The target was a bacterial HicB family protein: MKEYKGYTATIEVADDVLHGEIIGIRDVVTFEADSIPELQRAFEDSVDDYLEFCASEGVKPGKSFSGQFIIRTTPDLHRRVHSAAATAGESVNAWVAQILERETVK

The starting nanobody, numbered sequentially along its chain, was: QVQLAESGGGLVQPGGSLRLSCSASGGFFAARVFGWYRQAPGKQRELVASIEAGFERKTNYADSVKGRFTISRDNVEKRVYLEMNNLKPEDTAVYYCNADIMDKDYWGQGTQVTVSS

Predicted starting complex, target first:
């Protein structure tokens, strides 16, 4: 799914229908369609509907993407990440963030 | 402000069918649950059917309507339906659309369904 207004969604196929749900917010926002192009349109409509609802009710839209999250991993991987960041002359946060950016760009 | 509107009620003979429709002026995609409730004179409002958001679209029905009523949703038209078949006099009530949107309940004005010969 293409990002829209800072939101992204997960997709599942069920009963010959494409189902989507906006991720990273506490509120539940879902949509569905019969094709990928229709699904992107339904996603964008659901975001606009959600934002309009929040505005009309005087409620701040959900934003669960603070830029901070916790990764639980093995001690060995943690050590290897620390070493790689040090070798690159970067903090662990900076090193990991640039890798995540590279792997999630599209 | 969000408003729910019901339609499709009326007078029908026993064994007949009706389809109720509910529209929402906004927040349709943010509703966690849509439901149909009914209230007969002198009785408490009771859940008739509900449909949850999400991949599984879980539905629930009151035992008294299982096999006769079907709840569904249309995301293109932004409507929720209650198909009522094989109607009985005990189904006579005011039927209300309900939506749980961001932990707040919204209710329609209700539509009268009367099953009588």
């Amino acid at each position: 799914m293409k990002e829209y207004k800072g939101y992204t969604a997960t997709i599942e196929v069920a009963d010959d229908v494409l189902h989507g749900e906006i991720i990273g917010i506490r509120d539940v926002v879902t949509f569905e369609a019969d094709s990928i192009p229709e699904l992107q349109r339904a996603f964008e409509d659901s975001v606009d509907d959600y934002l309009e609802f929040c505005a009309s009710e005087g409620v701040k839209p959900g934003k669960s993407f603070s830029g901070q999250f916790i990764i639980r991993t093995t001690p060995d991987l943690h050590r290897r990440v620390h070493s790689a960041a040090a070798t690159a002359g970067e903090s662990v946060n900076a090193w990991v963030a640039q890798i995540l950016e590279r792997e999630t760009v599209k | 402000q969000v408003q729910l509107a019901e339609s499709g009620g009326g007078l029908v003979q026993p064994g007949g069918s009706l389809r109720l429709s509910c529209s929402a002026s906004g927040g349709f995609f943010a509703a966690r649950v849509f439901g149909w409730y009914r209230q007969a004179p002198g009785k408490q409002r009771e859940l008739v059917a509900s449909i949850e958001a999400g991949f599984e679209r879980k539905t629930n029905y009151a035992d008294s309507v299982k096999g006769r009523f079907t709840i569904s949703r249309d995301n293109v038209e932004k409507r929720v339906y209650l198909e009522m078949n094989n109607l009985k006099p005990e189904d006579t009530a005011v039927y209300y659309c309900n939506a749980d949107i961001m932990d707040k309940d919204y209710w329609g004005q209700g539509t009268q369904v009367t099953v009588s010969s």

Every structure and binding effect described here was predicted by computation rather than measured.

## Design 1

When F55N went into the binder, predicted affinity held about level. The model could not reliably place the nanobody on the target with either phenylalanine or asparagine at this CDR2 position. The starting sequence remained the parent sequence, the best so far and the basis for the next design.

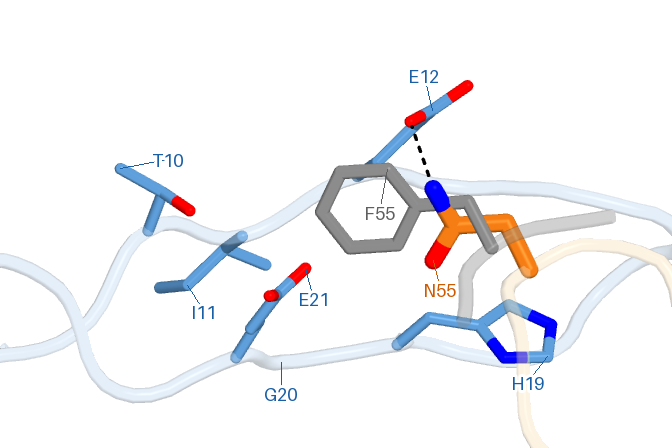
F55N near target Glu12, His19 and Glu21, with the old side chain gray, the new one orange and target residues blue. In every panel, a dashed line is a polar contact in that particular model; the text counts only contacts that most of the models share.

## Design 2

Per the model, G26S+G27H+A30V probably left recognition of the target about the same. These CDR1 replacements did yield a defined pose: Ser26 grazed target Asp49, His27 hydrogen-bonded to it and lay against target Phe53, and Val30 met target Val29 and Tyr50. The contacts brought no clear gain, and nothing was kept.

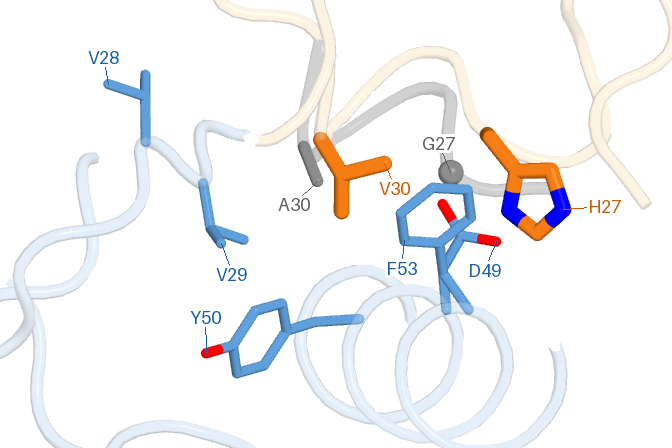
A30V and G27H beside target Val29, Asp49, Tyr50 and Phe53.

## Design 3

With F29I+A31V+Y106W in place, the binder appeared to match the parent sequence in predicted binding. Reshaping these hydrophobic side chains in CDR1 and CDR3 left the docking uncertain, and the parent stood.

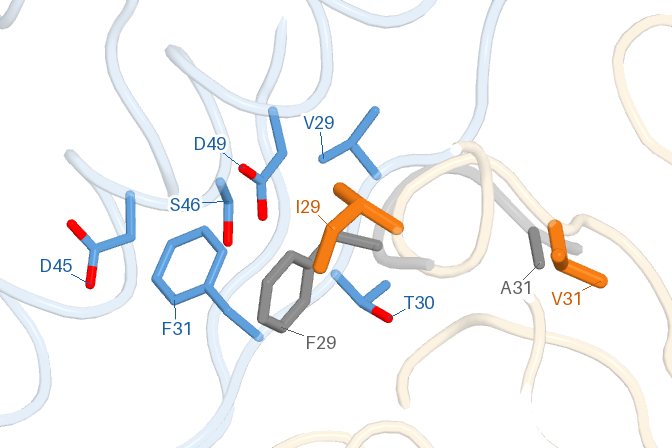
F29I and A31V near target Thr30, Phe31 and Asp49.

## Design 4

Once the binder acquired F29L+R57G, the complex was expected to be less stable. The pair removed an aromatic ring from CDR1 and a positive charge from CDR2, but without a trustworthy pose I could not tell which mattered. Both were dropped.

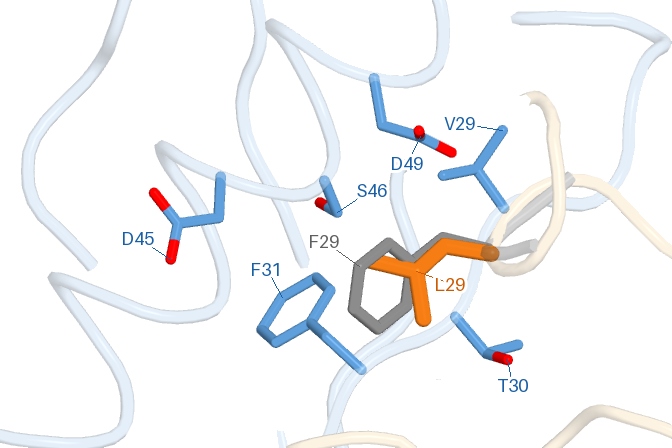
F29L near target Thr30, Phe31 and Asp49.

## Design 5

Our model estimated that G26A+F29E diminished binding, so neither was kept. Glutamate might have been unwelcome on such an acidic target, though no dependable contacts were available to support that inference.

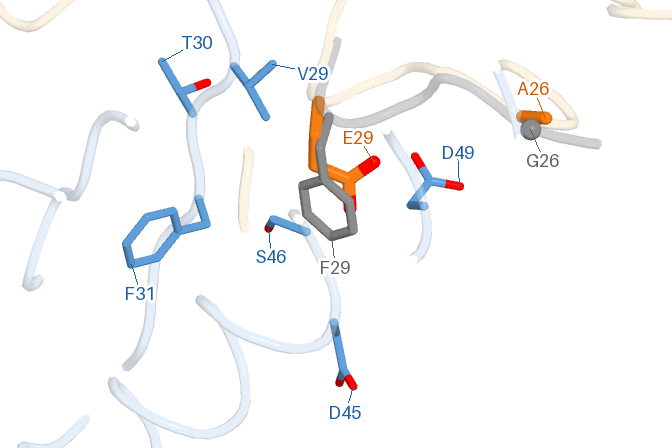
F29E and G26A with target Thr30, Asp45 and Asp49.

## Design 6

When G26K+K104R went in, predicted affinity rose, and this became the parent sequence. The binder now had a defined position along a target helix. Lys26 lay against target Glu52, Phe53 and Ser56, while Arg104 in CDR3 formed a salt bridge with target Glu57. Long, basic side chains plausibly suited this mix of acids and exposed aromatic surface, although the credit could not be divided.

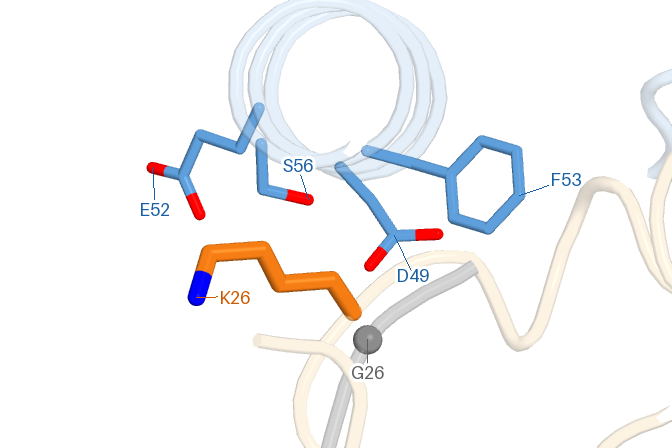
G26K beside target Glu52, Phe53 and Ser56.

## Design 7

Per the model, K26G+F29L probably impaired recognition, and the parent stayed. Besides losing the side chain of Lys26, the binder lost the ring of Phe29. That residue had rested against target Thr30, Phe31, Ser46 and Asp49, with backbone hydrogen bonds to Thr30 and Asp49. The pose became uncertain even with Arg104 still present.

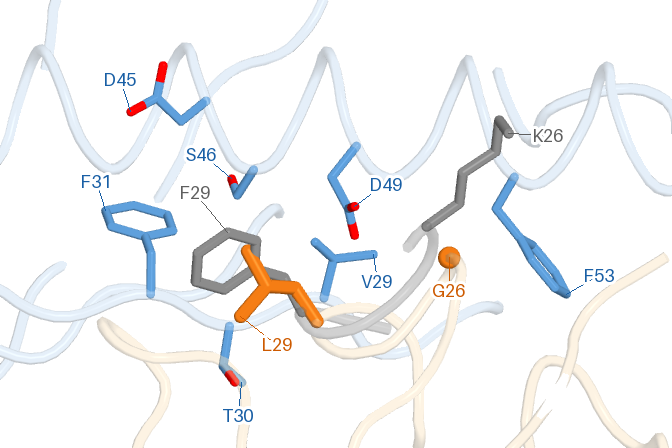
F29L and K26G with target Thr30, Phe31, Asp49 and Phe53.

## Design 8

With R57K+I101D+Y106T in place, the binder was predicted to fall far below the parent sequence and could no longer be placed reliably. Arg57 had formed a salt bridge with target Glu32. Ile101 and Tyr106 had covered target Phe53, with the tyrosine also hydrogen-bonding to target Glu57. Since lysine preserved the charge, I suspected the loss of hydrophobic cover in CDR3. All were discarded.

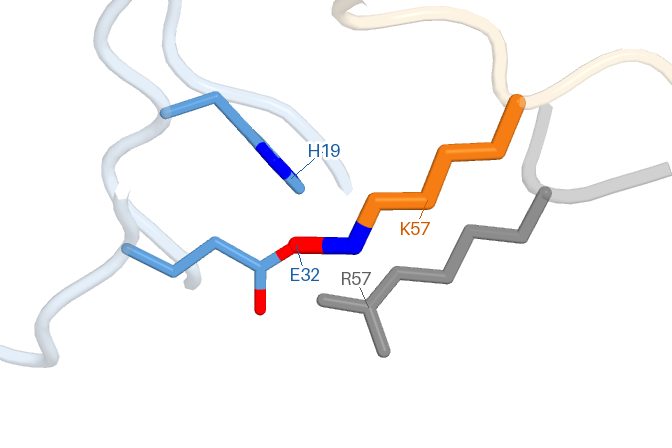
R57K near target His19 and Glu32.

## Design 9

Once the binder acquired F29H, the complex was expected to be far more stable, and the replacement was carried forward. His29 retained the backbone hydrogen bonds to target Thr30 and Asp49 and the packing against target Ser46 and Asp49. It also added a side-chain hydrogen bond to the Thr30 backbone.

Packing against target Thr30 and Phe31 was lost, as was the contact of Lys26 with target Phe53. The site therefore seemed to favor a compact ring able to satisfy a polar backbone group over a purely hydrophobic one.

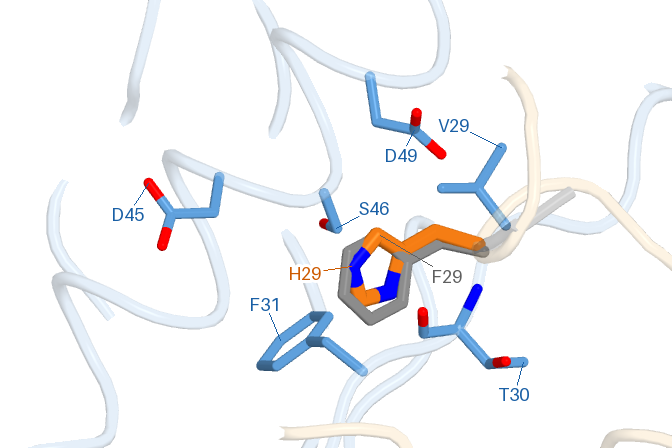
F29H among target Thr30, Phe31, Ser46 and Asp49.

## Design 10

Our model estimated that G27L+R104Y+Y106F sharply diminished binding, leaving no settled pose, so the parent stood. Arg104 and the Tyr106 hydroxyl had both engaged target Glu57, and these replacements removed the charge and the hydroxyl together. Leucine may also have disturbed the backbone hydrogen bond from Gly27 to target Asp49.

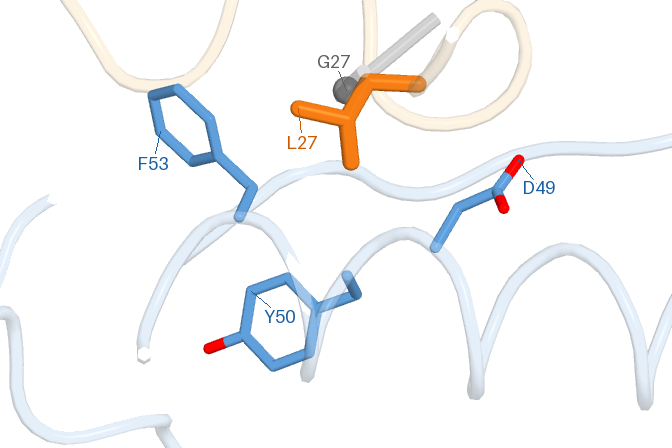
G27L near target Asp49, Tyr50 and Phe53.

## Design 11

When G27H+H29N+R57E went in, predicted affinity fell steeply and the docking became uncertain. Glu57 in the binder put a negative charge where arginine had paired with target Glu32, a likely repulsion. The other replacements altered residues that had hydrogen-bonded to target Asp49, so no single cause could be assigned. None was kept.

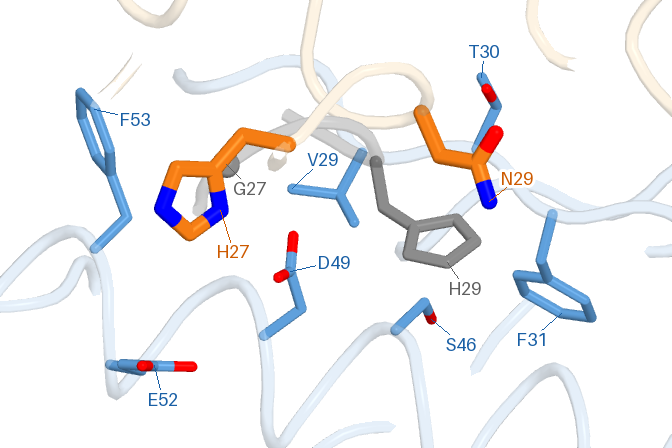
H29N and G27H with target Thr30, Asp49 and Phe53.

## Design 12

Per the model, H29K probably impaired recognition severely. The histidine's bonds to target Thr30 and Asp49 gave way to an unresolved pose. Despite the nearby acids, a flexible positive side chain apparently could not stand in for the ring, and His29 stayed.

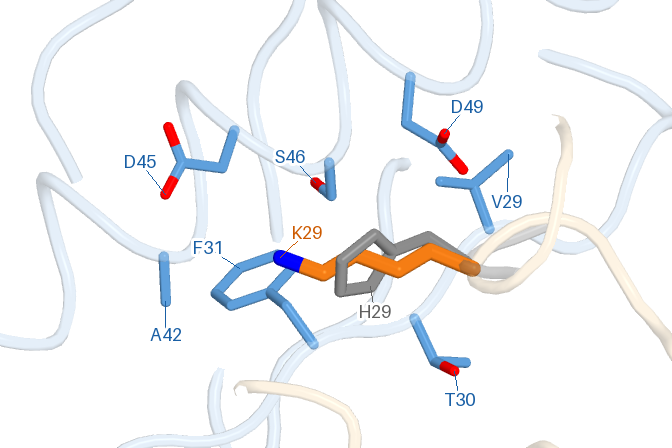
H29K near target Thr30, Asp45 and Asp49.

## Design 13

With H29I in place, the binder appeared to bind far more weakly in the model, and it was set aside. Ile29 touched target Val29 and Asp49 but made none of the histidine's hydrogen bonds. Gly27 and Phe28 also lost their backbone bonds to target Asp49. New contacts, including a hydrogen bond from Lys26 to target Ser56, did not compensate, suggesting that His29 had helped align the whole loop.

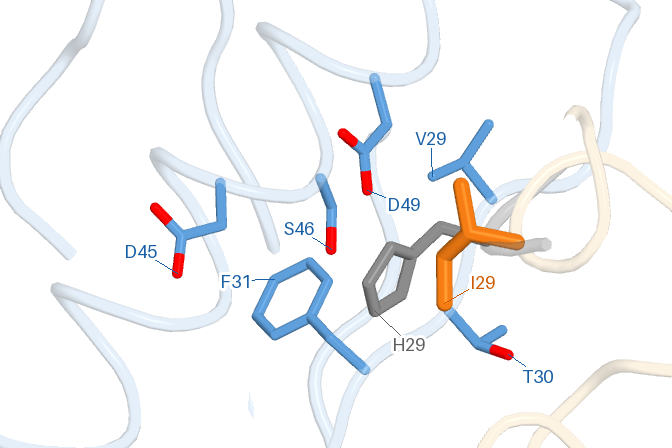
H29I beside target Val29, Thr30 and Asp49.

## Design 14

Once the binder acquired A30V+F55A, the complex was expected to be more stable, and this became the parent sequence. Ala30 had only brushed its surroundings, whereas the larger Val30 packed against target Tyr50. Ala55 still met target Glu12 and His19 but gave up the phenylalanine's contact with target Glu21 and its backbone bond to His19. Elsewhere, Lys26 regained target Phe53 and Arg32 reached target Val28. Better hydrophobic fit at position 30 was a plausible explanation, but neither replacement was tested alone.

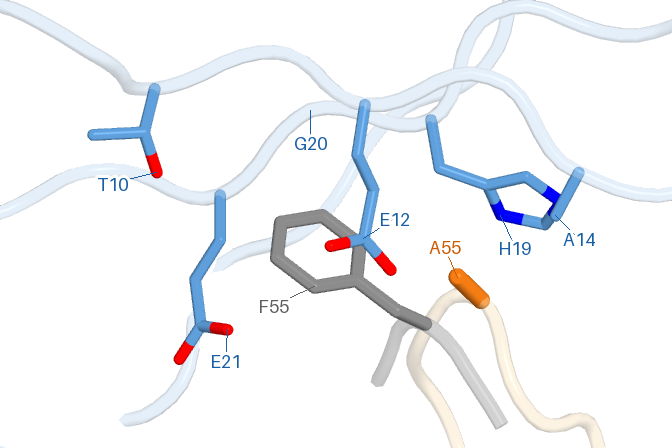
F55A near target Glu12, His19 and Glu21.

## Design 15

Our model estimated that F34M made little difference to binding. Neither side chain at this CDR1 position made steady contact with the target, and Phe34 was retained.

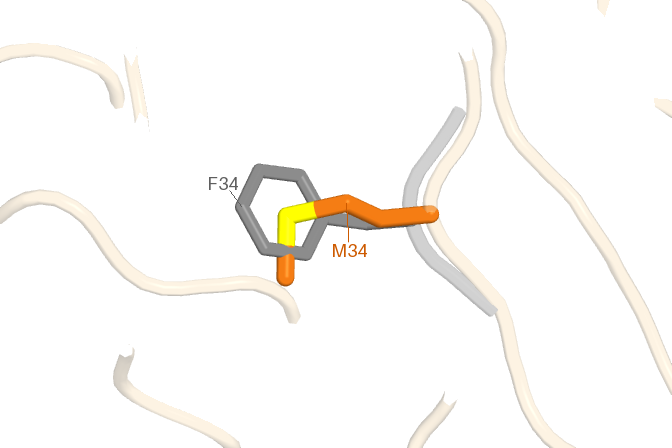
F34M, with no target residue close enough to be drawn.

## Design 16

When V30F+Y106H went in, predicted affinity fell, and both were dropped. Phe30 reached more of the target, touching Val29, Asp49, Tyr50 and Phe53, but Gly27 and Phe28 lost their backbone bonds to target Asp49, perhaps through crowding. His106 kept none of the tyrosine's contacts with target Phe53 and Glu57. A new salt bridge from Lys26 to that glutamate did not make up the difference.

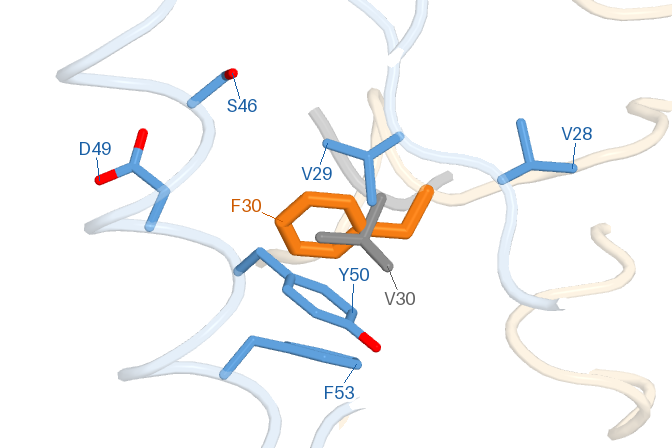
V30F among target Val29, Asp49, Tyr50 and Phe53.

## Design 17

Per the model, F28P+M102R probably weakened recognition greatly, and the parent stood. Proline has no backbone NH, and the hydrogen bond from position 28 to target Asp49 disappeared. Arg102 gained a salt bridge with target Asp27 and, like methionine, lay against target Phe53, but Lys26 lost its contacts with target Phe53 and Ser56. I suspected the proline, although it was not isolated.

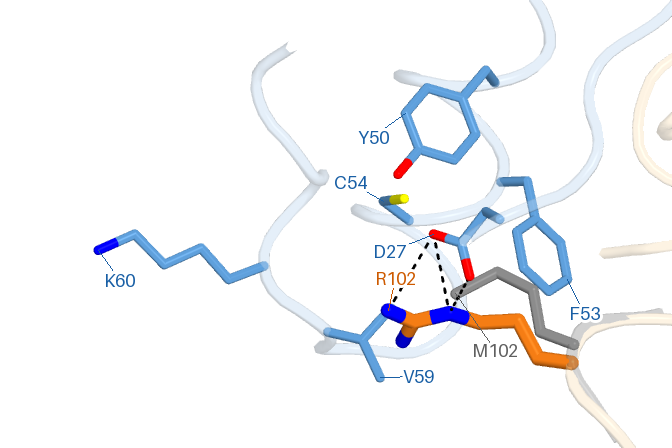
M102R near target Asp27, Phe53 and Val59.

## Design 18

With R57K+D100E+D103E in place, the binder was predicted to outbind the parent sequence and took its place. Lys57 preserved the salt bridge with target Glu32, which supported blaming the CDR3 replacements in design 8. Positions 100 and 103 had no steady target contact before or after, and Met102 lost its contact with target Cys54. The contacts did not explain the gain.

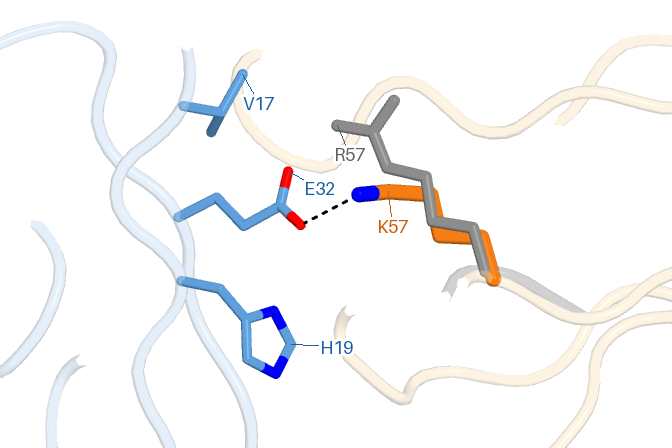
R57K beside target His19 and Glu32.

## Design 19

Once the binder acquired H29F+K57G, the complex was expected to be far less stable, so neither was kept. Phe29 maintained the backbone bonds to target Thr30 and Asp49 but lacked the histidine's side-chain bond, while Gly57 abandoned the salt bridge with target Glu32. Design 9 implicated the first loss, and the second may have added to it.

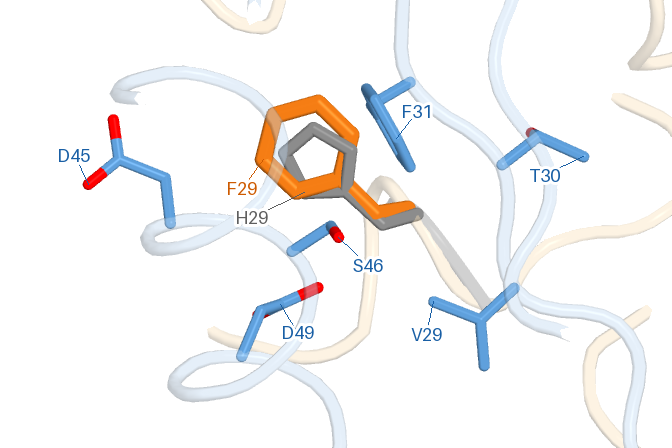
H29F among target Thr30, Ser46 and Asp49.

## The resulting binder

Design 18 was the best overall, carrying G26K+H29 in place of Gly26 and Phe29, together with A30V+F55A+R57K+D100E+D103E+K104R. It had a confidently modelled interface and far better predicted binding than the starting nanobody.

Its sequence was: QVQLAESGGGLVQPGGSLRLSCSASKGFHVARVFGWYRQAPGKQRELVASIEAGAEKKTNYADSVKGRFTISRDNVEKRVYLEMNNLKPEDTAVYYCNAEIMERDYWGQGTQVTVSS

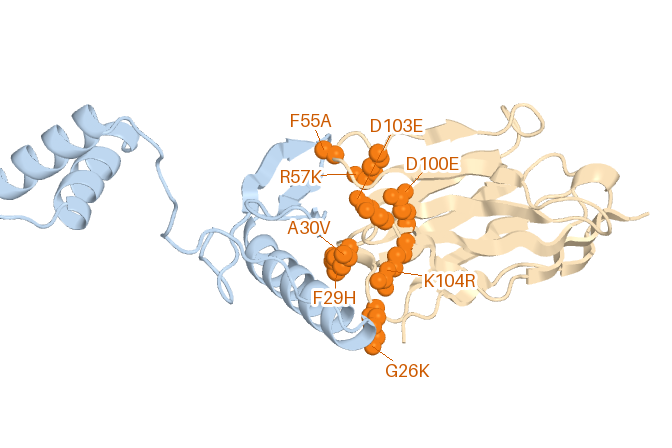
The final complex, with the target pale blue, the binder pale orange and side chains differing from the start as orange spheres.

The predictions favored a CDR1 backbone that hydrogen-bonded to target Asp49 through positions 27 to 29, with His29 also bonding to the backbone of target Thr30. Histidine was the clearest side-chain preference, and valine at position 30 supplied modest hydrophobic bulk against target Tyr50.

Target Phe53 was covered by the binder's Val2, Lys26, Ile101, Met102 and Tyr106, suggesting a need for nonpolar surface there. The target's acids were met by basic or hydrogen-bonding partners: Arg104 and Tyr106 for Glu57, and Lys57 and framework Asn75 for Glu32. A small alanine sufficed at position 55.

The predictions argued against replacing His29 with phenylalanine, isoleucine or lysine. Less directly, since these came in combinations, they disfavored proline at 28, a bulky ring at 30, loss of positive charge at 57 or 104, aspartate at 101 and replacement of Tyr106. Extra contacts elsewhere did not rescue designs that lost CDR1 backbone bonds to target Asp49.